A tyrosine on a loop of the target, a bacterial uracil-DNA glycosylase-like domain-containing protein, sits in the middle of the site occupied by this 86-residue minibinder.

Target sequence: MHTRAYYHKLRAVYTPRRPKLVIIAESPPASGKYFYDLTGRVTEPLLRAVMRDILGISPDSKEEGLTKFARAGFLLVDATYTPVNKSFAPKERNAKILKDYPLLVKDLKRLLPKRNTRILLIKANICRLLDTRLQADGFNVINRGVVVPFPAYGQQVRFREAVKALLGT

Starting binder: GAPPLAEIAAIAIAGATNDELRALLQARAAELQAKYGDELDELGAGEEDKFSPEMKELVFILEQLNDAPPDQLVERFKENYKKYAQ

Predicted complex (target, then binder):
């Protein structure tokens, strides 16, 4: 397991100065295949779907993809930087996400100079837990009740259709 | 209920058309989605080893329906089912 500071250091390499879109995912995976970790593969499900369906590219390497993602003004943050995907039962994951919510808000305030920057939530629990909370805290969540599933396990078409509708593409 | 995946595979091997196989897979997926749709929506990275047998079946069916060109469904399904069933 790695610290929050570890993940934030990897993310910082690809953090735009003025993000145009912030995606909130659940957590770094327990496998160690973190979105901003260049030792991972360009074929990782979340990376692949974000590049294809949000950025509109098919990069040859993870580094190329992340560079273009950052240049387009896109940033991915996690609701919690504790990997919750394998070891935690659903109730325990949700409790950890809610416990870390003040840290997410602090992170977003540091990263977003304006409250109107669009925020896209990914994964059903993240959508259900954070949509209204983030809106109540003044953030521009574009989901507004729409669940965007994690783009794996046969959910890739649902992901693409949902993000296209929400982003107007 | 809709026939389970093993019976659908037998029908595909016996000569189902692409449209017939699609309808069977869609019907089975709908039944499994009614039972497991909320659980499917909660899946994230690296959770394959937690699947029940019916969840594995649902994921396999959805992948066939999403990934195969409409005119290659039977061909691709037969090939992929061999790997799935071993």
């Amino acid at each position: 397991m790695h610290t929050r500071a570890y993940y934030h250091k990897l993310r910082a390499v690809y953090t735009p100065r003025r993000p145009k879109l912030v995606i909130i995912a659940e957590s770094p995976p327990a496998s160690g295949k973190y979105f901003y970790d260049l030792t991972g593969r360009v074929t990782e499900p979340l990376l692949r779907a974000v590049m294809r369906d949000i950025l509109g590219i098919s990069p040859d390497s993870k580094e190329e993809g992340l560079t273009k993602f950052a240049r387009a003004g896109f940033l991915l943050v996690d609701a919690t930087y504790t990997p919750v995907n394998k070891s935690f039962a659903p109730k325990e994951r949700n409790a950890k996400i809610l416990k870390d919510y003040p840290l997410l808000v602090k992170d977003l305030k540091r990263l977003l100079p304006k409250r109107n920057t669009r925020i896209l939530l990914i994964k059903a629990n993240i959508c259900r837990l954070l949509d209204t909370r983030l809106q109540a805290d003044g953030f521009n969540v574009i989901n507004r009740g729409v669940v965007v599933p994690f783009p794996a396990y046969g959910q890739q078409v649902r992901f693409r259709e949902a993000v296209k509708a929400l982003l107007g593409t | 209920g809709a026939p389970p995946l093993a019976e659908i595979a037998a029908i595909a091997i016996a000569g189902a058309t692409n449209d017939e196989l699609r309808a069977l897979l869609q019907a089975r997926a709908a039944e499994l989605q009614a039972k497991y749709g909320d659980e499917l929506d909660e899946l994230g990275a690296g959770e394959e080893d937690k699947f029940s047998p019916e969840m594995k079946e649902l994921v396999f069916i959805l992948e066939q329906l999403n990934d195969a060109p409409p005119d290659q469904l039977v061909e691709r399904f037969k090939e992929n089912y061999k790997k799935y069933a071993q």

That tyrosine is Tyr153. The binder's loop between helices 2 and 3 meets it with backbone hydrogen bonds and side-chain packing. On helix 2, binder Asp41 and Glu42 form salt bridges with target Arg158 and Arg128, respectively, while helix 3 rests against target Tyr153, Gly154 and Val157.

All structures and binding outcomes here are predictions, with no measurements behind them. Each round makes replacements in the best design so far, called the reference.

## Round 1: positions 33 and 42

The prediction flags p.Gln33Asp/p.Glu42Gln for a possible large loss of affinity. In the reference, binder Gln33 has no steady target contact, whereas Glu42 pairs with target Arg128 and hydrogen-bonds through its backbone to target Lys123. A neutral amide cannot keep the salt bridge, which may explain the loss, but the variant has no reliable pose and neither replacement is tested alone.

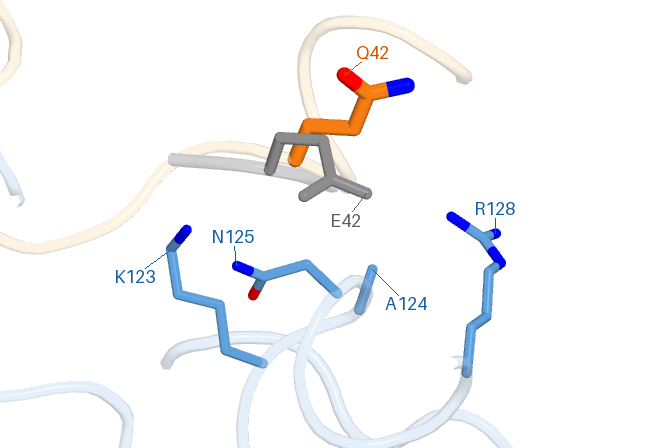
Binder p.Glu42Gln, with the old side chain in gray and the new in orange, near target Lys123 and Arg128 in blue. Throughout, dashed lines are the polar contacts of just the one model drawn; the discussion ignores those that don't recur across predictions.

## Round 2: positions 59 and 66

The p.Val59Trp/p.Asn66Ser variant probably binds less strongly, as modelled. Binder Val59 originally lies against target Tyr153, and binder Asn66 bonds to the backbone of target Gly154 while touching Val157. Tryptophan may crowd the tyrosine and serine may fall short of its partner, though the variant cannot be placed well enough to tell.

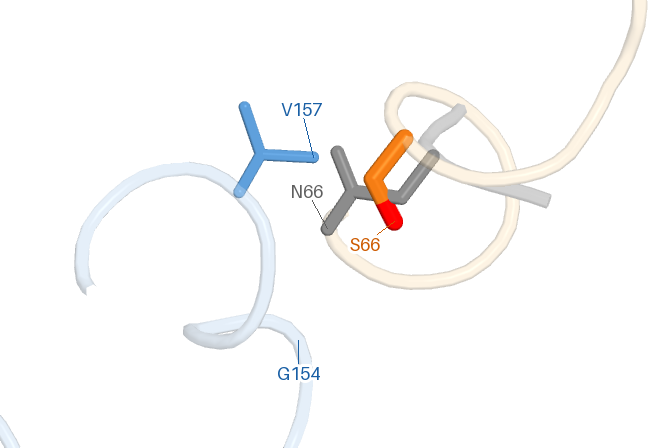
Binder p.Asn66Ser with target Gly154 and Val157.

## Round 3: positions 41 and 44

For p.Asp41Val/p.Gly44Asp, the computed result is a large regression from the reference. Valine can reproduce neither the hydrogen bond from binder Asp41 to target Gln155 nor its salt bridge with Arg158. Aspartate adds bulk and charge where the backbone of binder Gly44 bonds to target Tyr153. Either could be costly, and no dependable pose emerges.

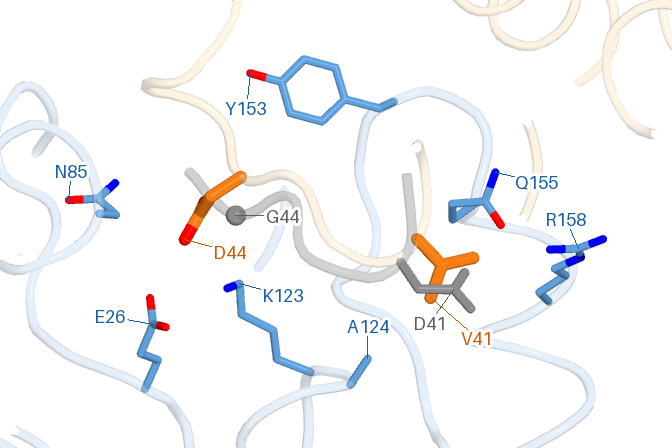
Binder p.Asp41Val/p.Gly44Asp with target Glu26, Tyr153, Gln155 and Arg158.

## Round 4: position 59

With p.Val59Leu, predicted binding weakens sharply. Binder Val59 sits against target Tyr153, and this replacement alone leaves the binding pose uncertain. Leucine is also hydrophobic, so shape is the likely issue: a compact, beta-branched side chain seems to fit where longer ones do not, consistent with the tryptophan in round 2.

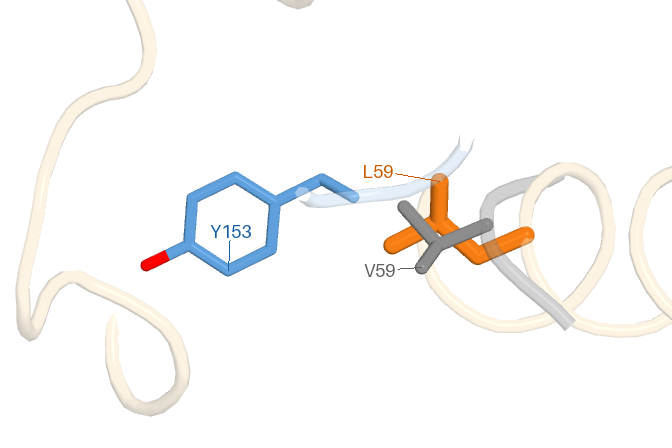
Binder p.Val59Leu beside target Tyr153.

## Round 5: position 66

Assessed against the target, p.Asn66Gln is predicted to bind more strongly than the reference. Binder Asn66 bonds to the backbone of target Gly154 and touches Val157. Its replacement lies along target Gly154, Gln156 and Val157, hydrogen-bonding to the backbones of the latter two and to the Gln156 side chain. The extra methylene apparently brings the same amide within reach of better partners. This variant becomes the reference.

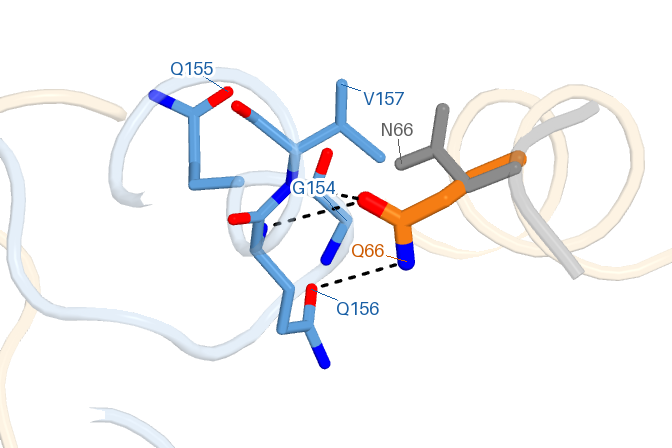
Binder p.Asn66Gln with target Gly154 through Val157.

## Round 6: positions 45, 47, 51 and 65

With p.Ala45Glu/p.Glu47His/p.Phe51Leu/p.Leu65Phe in place, the target is predicted to be engaged far worse than by the reference. Binder His47 reaches target Asn85 and Lys86 but gives up the glutamate's salt bridge to Arg93. Binder Glu45 keeps target Phe150 and adds Pro45, yet loses the backbone bond to Asn85. Binder Leu51 still meets target Tyr153, and position 65 stays out of steady contact.

Both starting salt bridges of helix 2 also disappear, although binder Asp38 picks up target Arg128. Poorer charge pairing is a plausible cause.

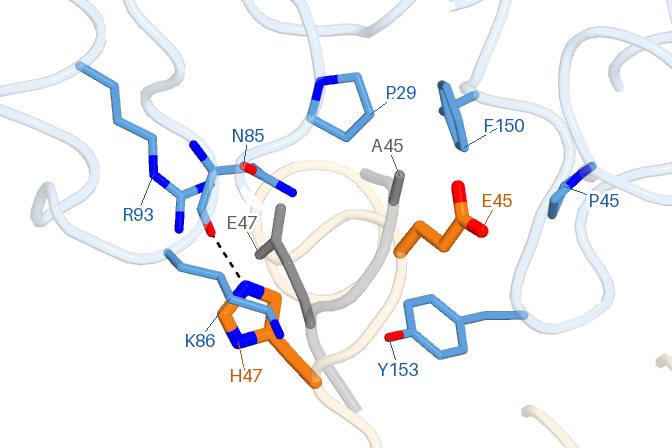
Binder p.Ala45Glu/p.Glu47His with target Asn85, Lys86, Arg93 and Phe150.

## Round 7: positions 2, 43, 45 and 66

Modelling flags p.Ala2Ser/p.Leu43Ile/p.Ala45Glu/p.Gln66Glu for a possible affinity loss. The pose shifts: binder Ile43 loses the leucine's contact with target Tyr153, and binder Glu45 leans on that ring instead of bonding to target Asn85. Position 2 remains outside the interface. Binder Glu66 only grazes target Gln156, perhaps because a carboxylate cannot donate hydrogen bonds as the amide does.

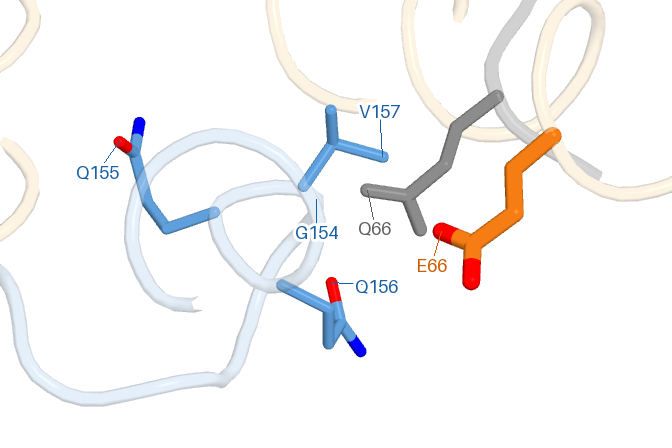
Binder p.Gln66Glu with target Gly154, Gln156 and Val157.

## Round 8: positions 48 and 49

The p.Glu48Lys/p.Asp49Lys variant probably binds more strongly, according to the prediction. Binder Lys48 rests on target Tyr153 as the glutamate does, while Lys49 gives up a salt bridge to target Lys86. The binder shifts, bringing its Gln33 to target Gln155 and its Asp38 to target Ala124 and Val147, at the cost of the Arg158 bridge and some Tyr153 contacts. These trades do not clearly explain the gain. Both lysines carry forward.

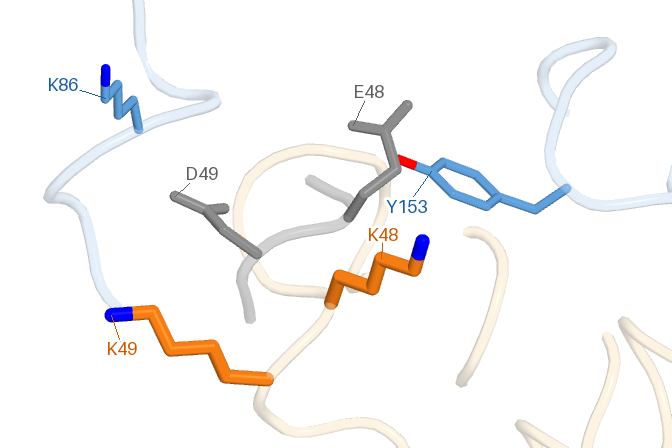
Binder p.Glu48Lys/p.Asp49Lys with target Lys86 and Tyr153.

## Round 9: positions 37, 46, 51 and 63

For p.Gly37Gln/p.Gly46Glu/p.Phe51Leu/p.Glu63Asn, the computed result is an improvement on the reference. Binder Gln37 bonds to target Gln155 through its side chain where glycine uses backbone, and binder Glu46 gains a hydrogen bond to target Ser31. Binder Leu51 keeps only a trace of the phenylalanine's contact with target Tyr153, and Asn63 just brushes target Gly154 and Gln156.

The pose moves again, returning binder Asp41 to target Gln155 and Arg158, and binder Leu43 to the tyrosine. The new polar contacts and the reseating may both help. All four replacements enter the reference.

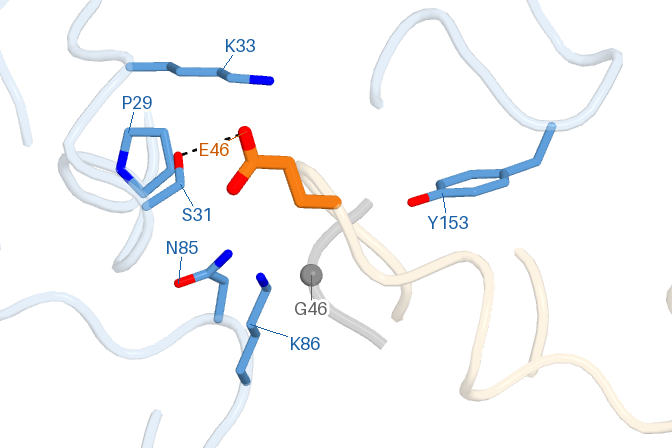
Binder p.Gly46Glu near target Ser31 and Asn85, with the old binder overlaid on the new pose.

## Round 10: positions 44 and 46

With p.Gly44Tyr/p.Glu46Gly, modelled binding weakens greatly. Restoring glycine at binder position 46 removes the side chain that bonds to target Ser31, and tyrosine at 44 puts a large ring where the backbone approaches target Tyr153. Crowding is a reasonable guess, but there is no trustworthy pose to confirm it.

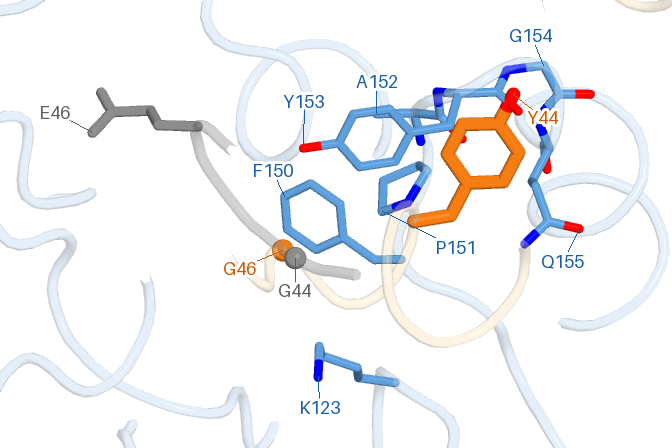
Binder p.Gly44Tyr/p.Glu46Gly overlaid on the earlier design's pose, with target Lys123, Phe150 and Tyr153.

## Round 11: position 49

Assessed for target binding, p.Lys49Asp is expected to bind about as strongly as the reference. Aspartate restores the salt bridge to target Lys86, and the backbone of binder Glu46 also bonds to that lysine. The pairing may barely repay the cost of shedding water, as is common for surface charges. The reference keeps Lys49, which has no steady target contact.

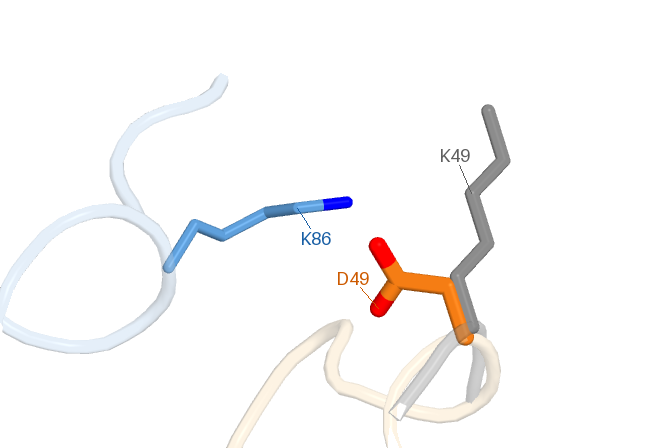
Binder p.Lys49Asp beside target Lys86.

## Round 12: positions 42 and 63

With p.Glu42Ser/p.Asn63Leu in place, computed engagement of the target is far worse. Binder Ser42 loses the glutamate's links to target Arg128 and Lys123, while Leu63 settles against target Gly154. In the shifted pose, binder Asp38 takes over Arg128, but binder Asp41 loses target Arg158 and binder Ala45 leaves target Asn85 and Phe150. Together with round 1, this suggests that Glu42 helps hold the binder in register.

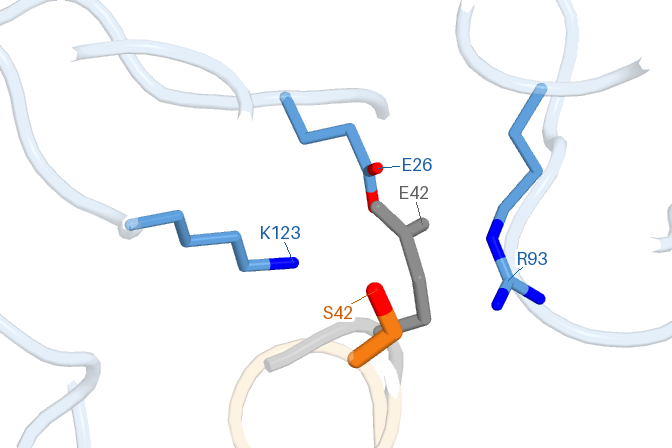
Binder p.Glu42Ser with target Glu26, Arg93 and Lys123, the old binder overlaid on the new pose.

## Round 13: positions 37, 45, 63 and 66

The prediction flags p.Gln37Ser/p.Ala45Ile/p.Asn63Thr/p.Gln66Tyr for a possible loss of affinity. Binder Ser37 no longer reaches target Gln155, Ile45 keeps the alanine's contacts, and Thr63 remains marginal. Binder Tyr66 touches target Gln156 and Val157 but trades the glutamine's hydrogen bonds there for a bond to target Arg52. Binder Glu42 also loses its salt bridge. The lost polar contacts may outweigh the new ones.

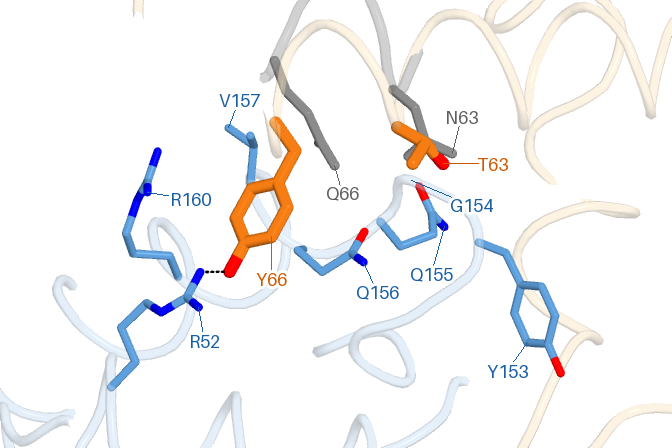
Binder p.Asn63Thr/p.Gln66Tyr with target Arg52, Gly154, Gln156 and Val157.

## Round 14: positions 45 and 46

The p.Ala45Leu/p.Glu46Gln variant probably binds less strongly, as computed. Binder Leu45 retains target Pro29, Phe150 and Asn85 and adds target Pro45. Binder Gln46 still bonds to target Ser31 and gains a backbone bond to Asn85. The contacts do not explain the decline, although added bulk or the missing negative charge could contribute.

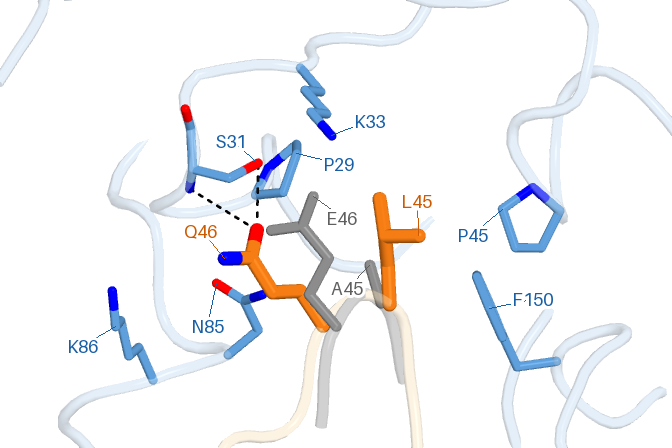
Binder p.Ala45Leu/p.Glu46Gln with target Pro29, Ser31, Lys33 and Phe150.

## Round 15: positions 44 and 63

For p.Gly44Asp/p.Asn63Thr, the predicted result is a steep regression from the reference. Binder Asp44 keeps the backbone bond to target Tyr153 and adds contacts with Asn85 and Phe150, but its carboxylate lands near target Glu26. Binder Ala45 also loses its bond to target Asn85. Since position 63 hardly touches the target either way, charge repulsion and a disturbed loop are the likelier causes.

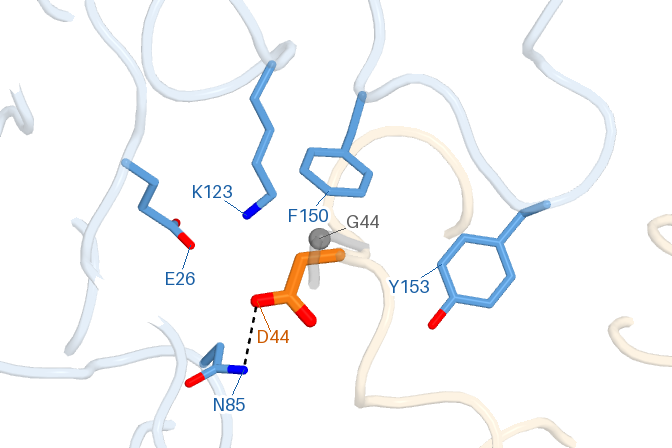
Binder p.Gly44Asp with target Glu26, Asn85, Phe150 and Tyr153.

## Round 16: positions 37, 40, 44 and 46

With p.Gln37Arg/p.Leu40Phe/p.Gly44Tyr/p.Glu46Leu, predicted binding falls sharply. Binder Tyr44 presses against target Lys123 and Phe150 and loses the backbone bond to Tyr153. Binder Arg37 and Leu46 lose the hydrogen bonds to target Gln155 and Ser31, respectively, while binder Phe40 keeps Gln155 but leaves Tyr153. New packing seems a poor exchange for those bonds, though no single replacement can be blamed.

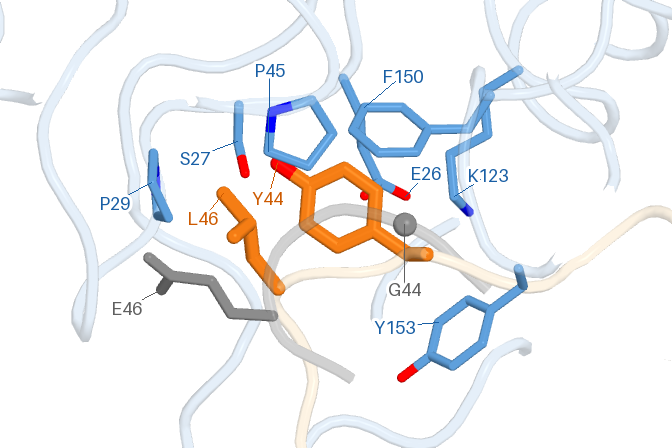
Binder p.Gly44Tyr/p.Glu46Leu with target Pro29, Lys123, Phe150 and Tyr153.

## The resulting design and what the target wants

The best design is the round 9 variant, predicted to bind far better than the start. It carries p.Gly37Gln/p.Gly46Glu/p.Glu48Lys/p.Asp49Lys/p.Phe51Leu/p.Glu63Asn/p.Asn66Gln, and its interface is modelled with confidence.

Final binder: GAPPLAEIAAIAIAGATNDELRALLQARAAELQAKYQDELDELGAEEKKKLSPEMKELVFILNQLQDAPPDQLVERFKENYKKYAQ

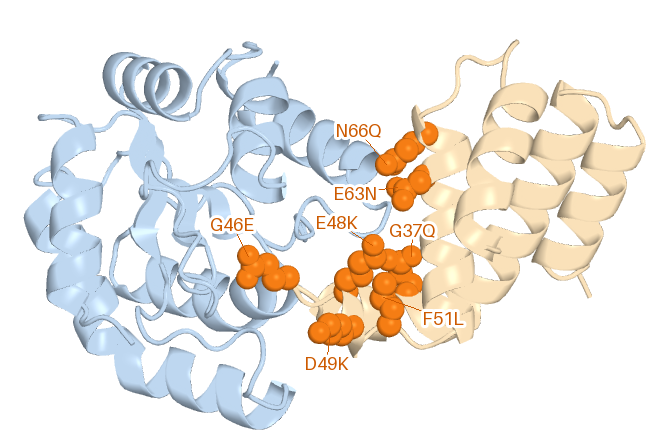
The whole final complex, with the target in pale blue, the binder in pale orange and side chains that differ from the start as orange spheres.

The predictions favor a binder that fits closely around target Tyr153, with Leu40, Leu43 and a compact Val59 supplying the packing and the backbones of Gly44 and Glu47 supplying hydrogen bonds. A small Ala45 suits the surface formed by target Pro29 and Phe150.

Around that core, they favor binder acids at 41, 42 and 47, facing target Arg158, Arg128 and Arg93, respectively. Glutamine at binder position 66, bonding to target Gln156 and Val157, is the only gain traced to a single replacement. Binder Gln37 and Glu46 offer polar reach to target Gln155 and Ser31, although they arrive as part of a group. Position 49 accepts either lysine or aspartate.

The predictions argue against enlarging binder Val59. On the weaker evidence of combined replacements, they also disfavor adding a side chain at 44, going beyond alanine at 45, removing the acids that face the arginines, or giving up the amide at 66.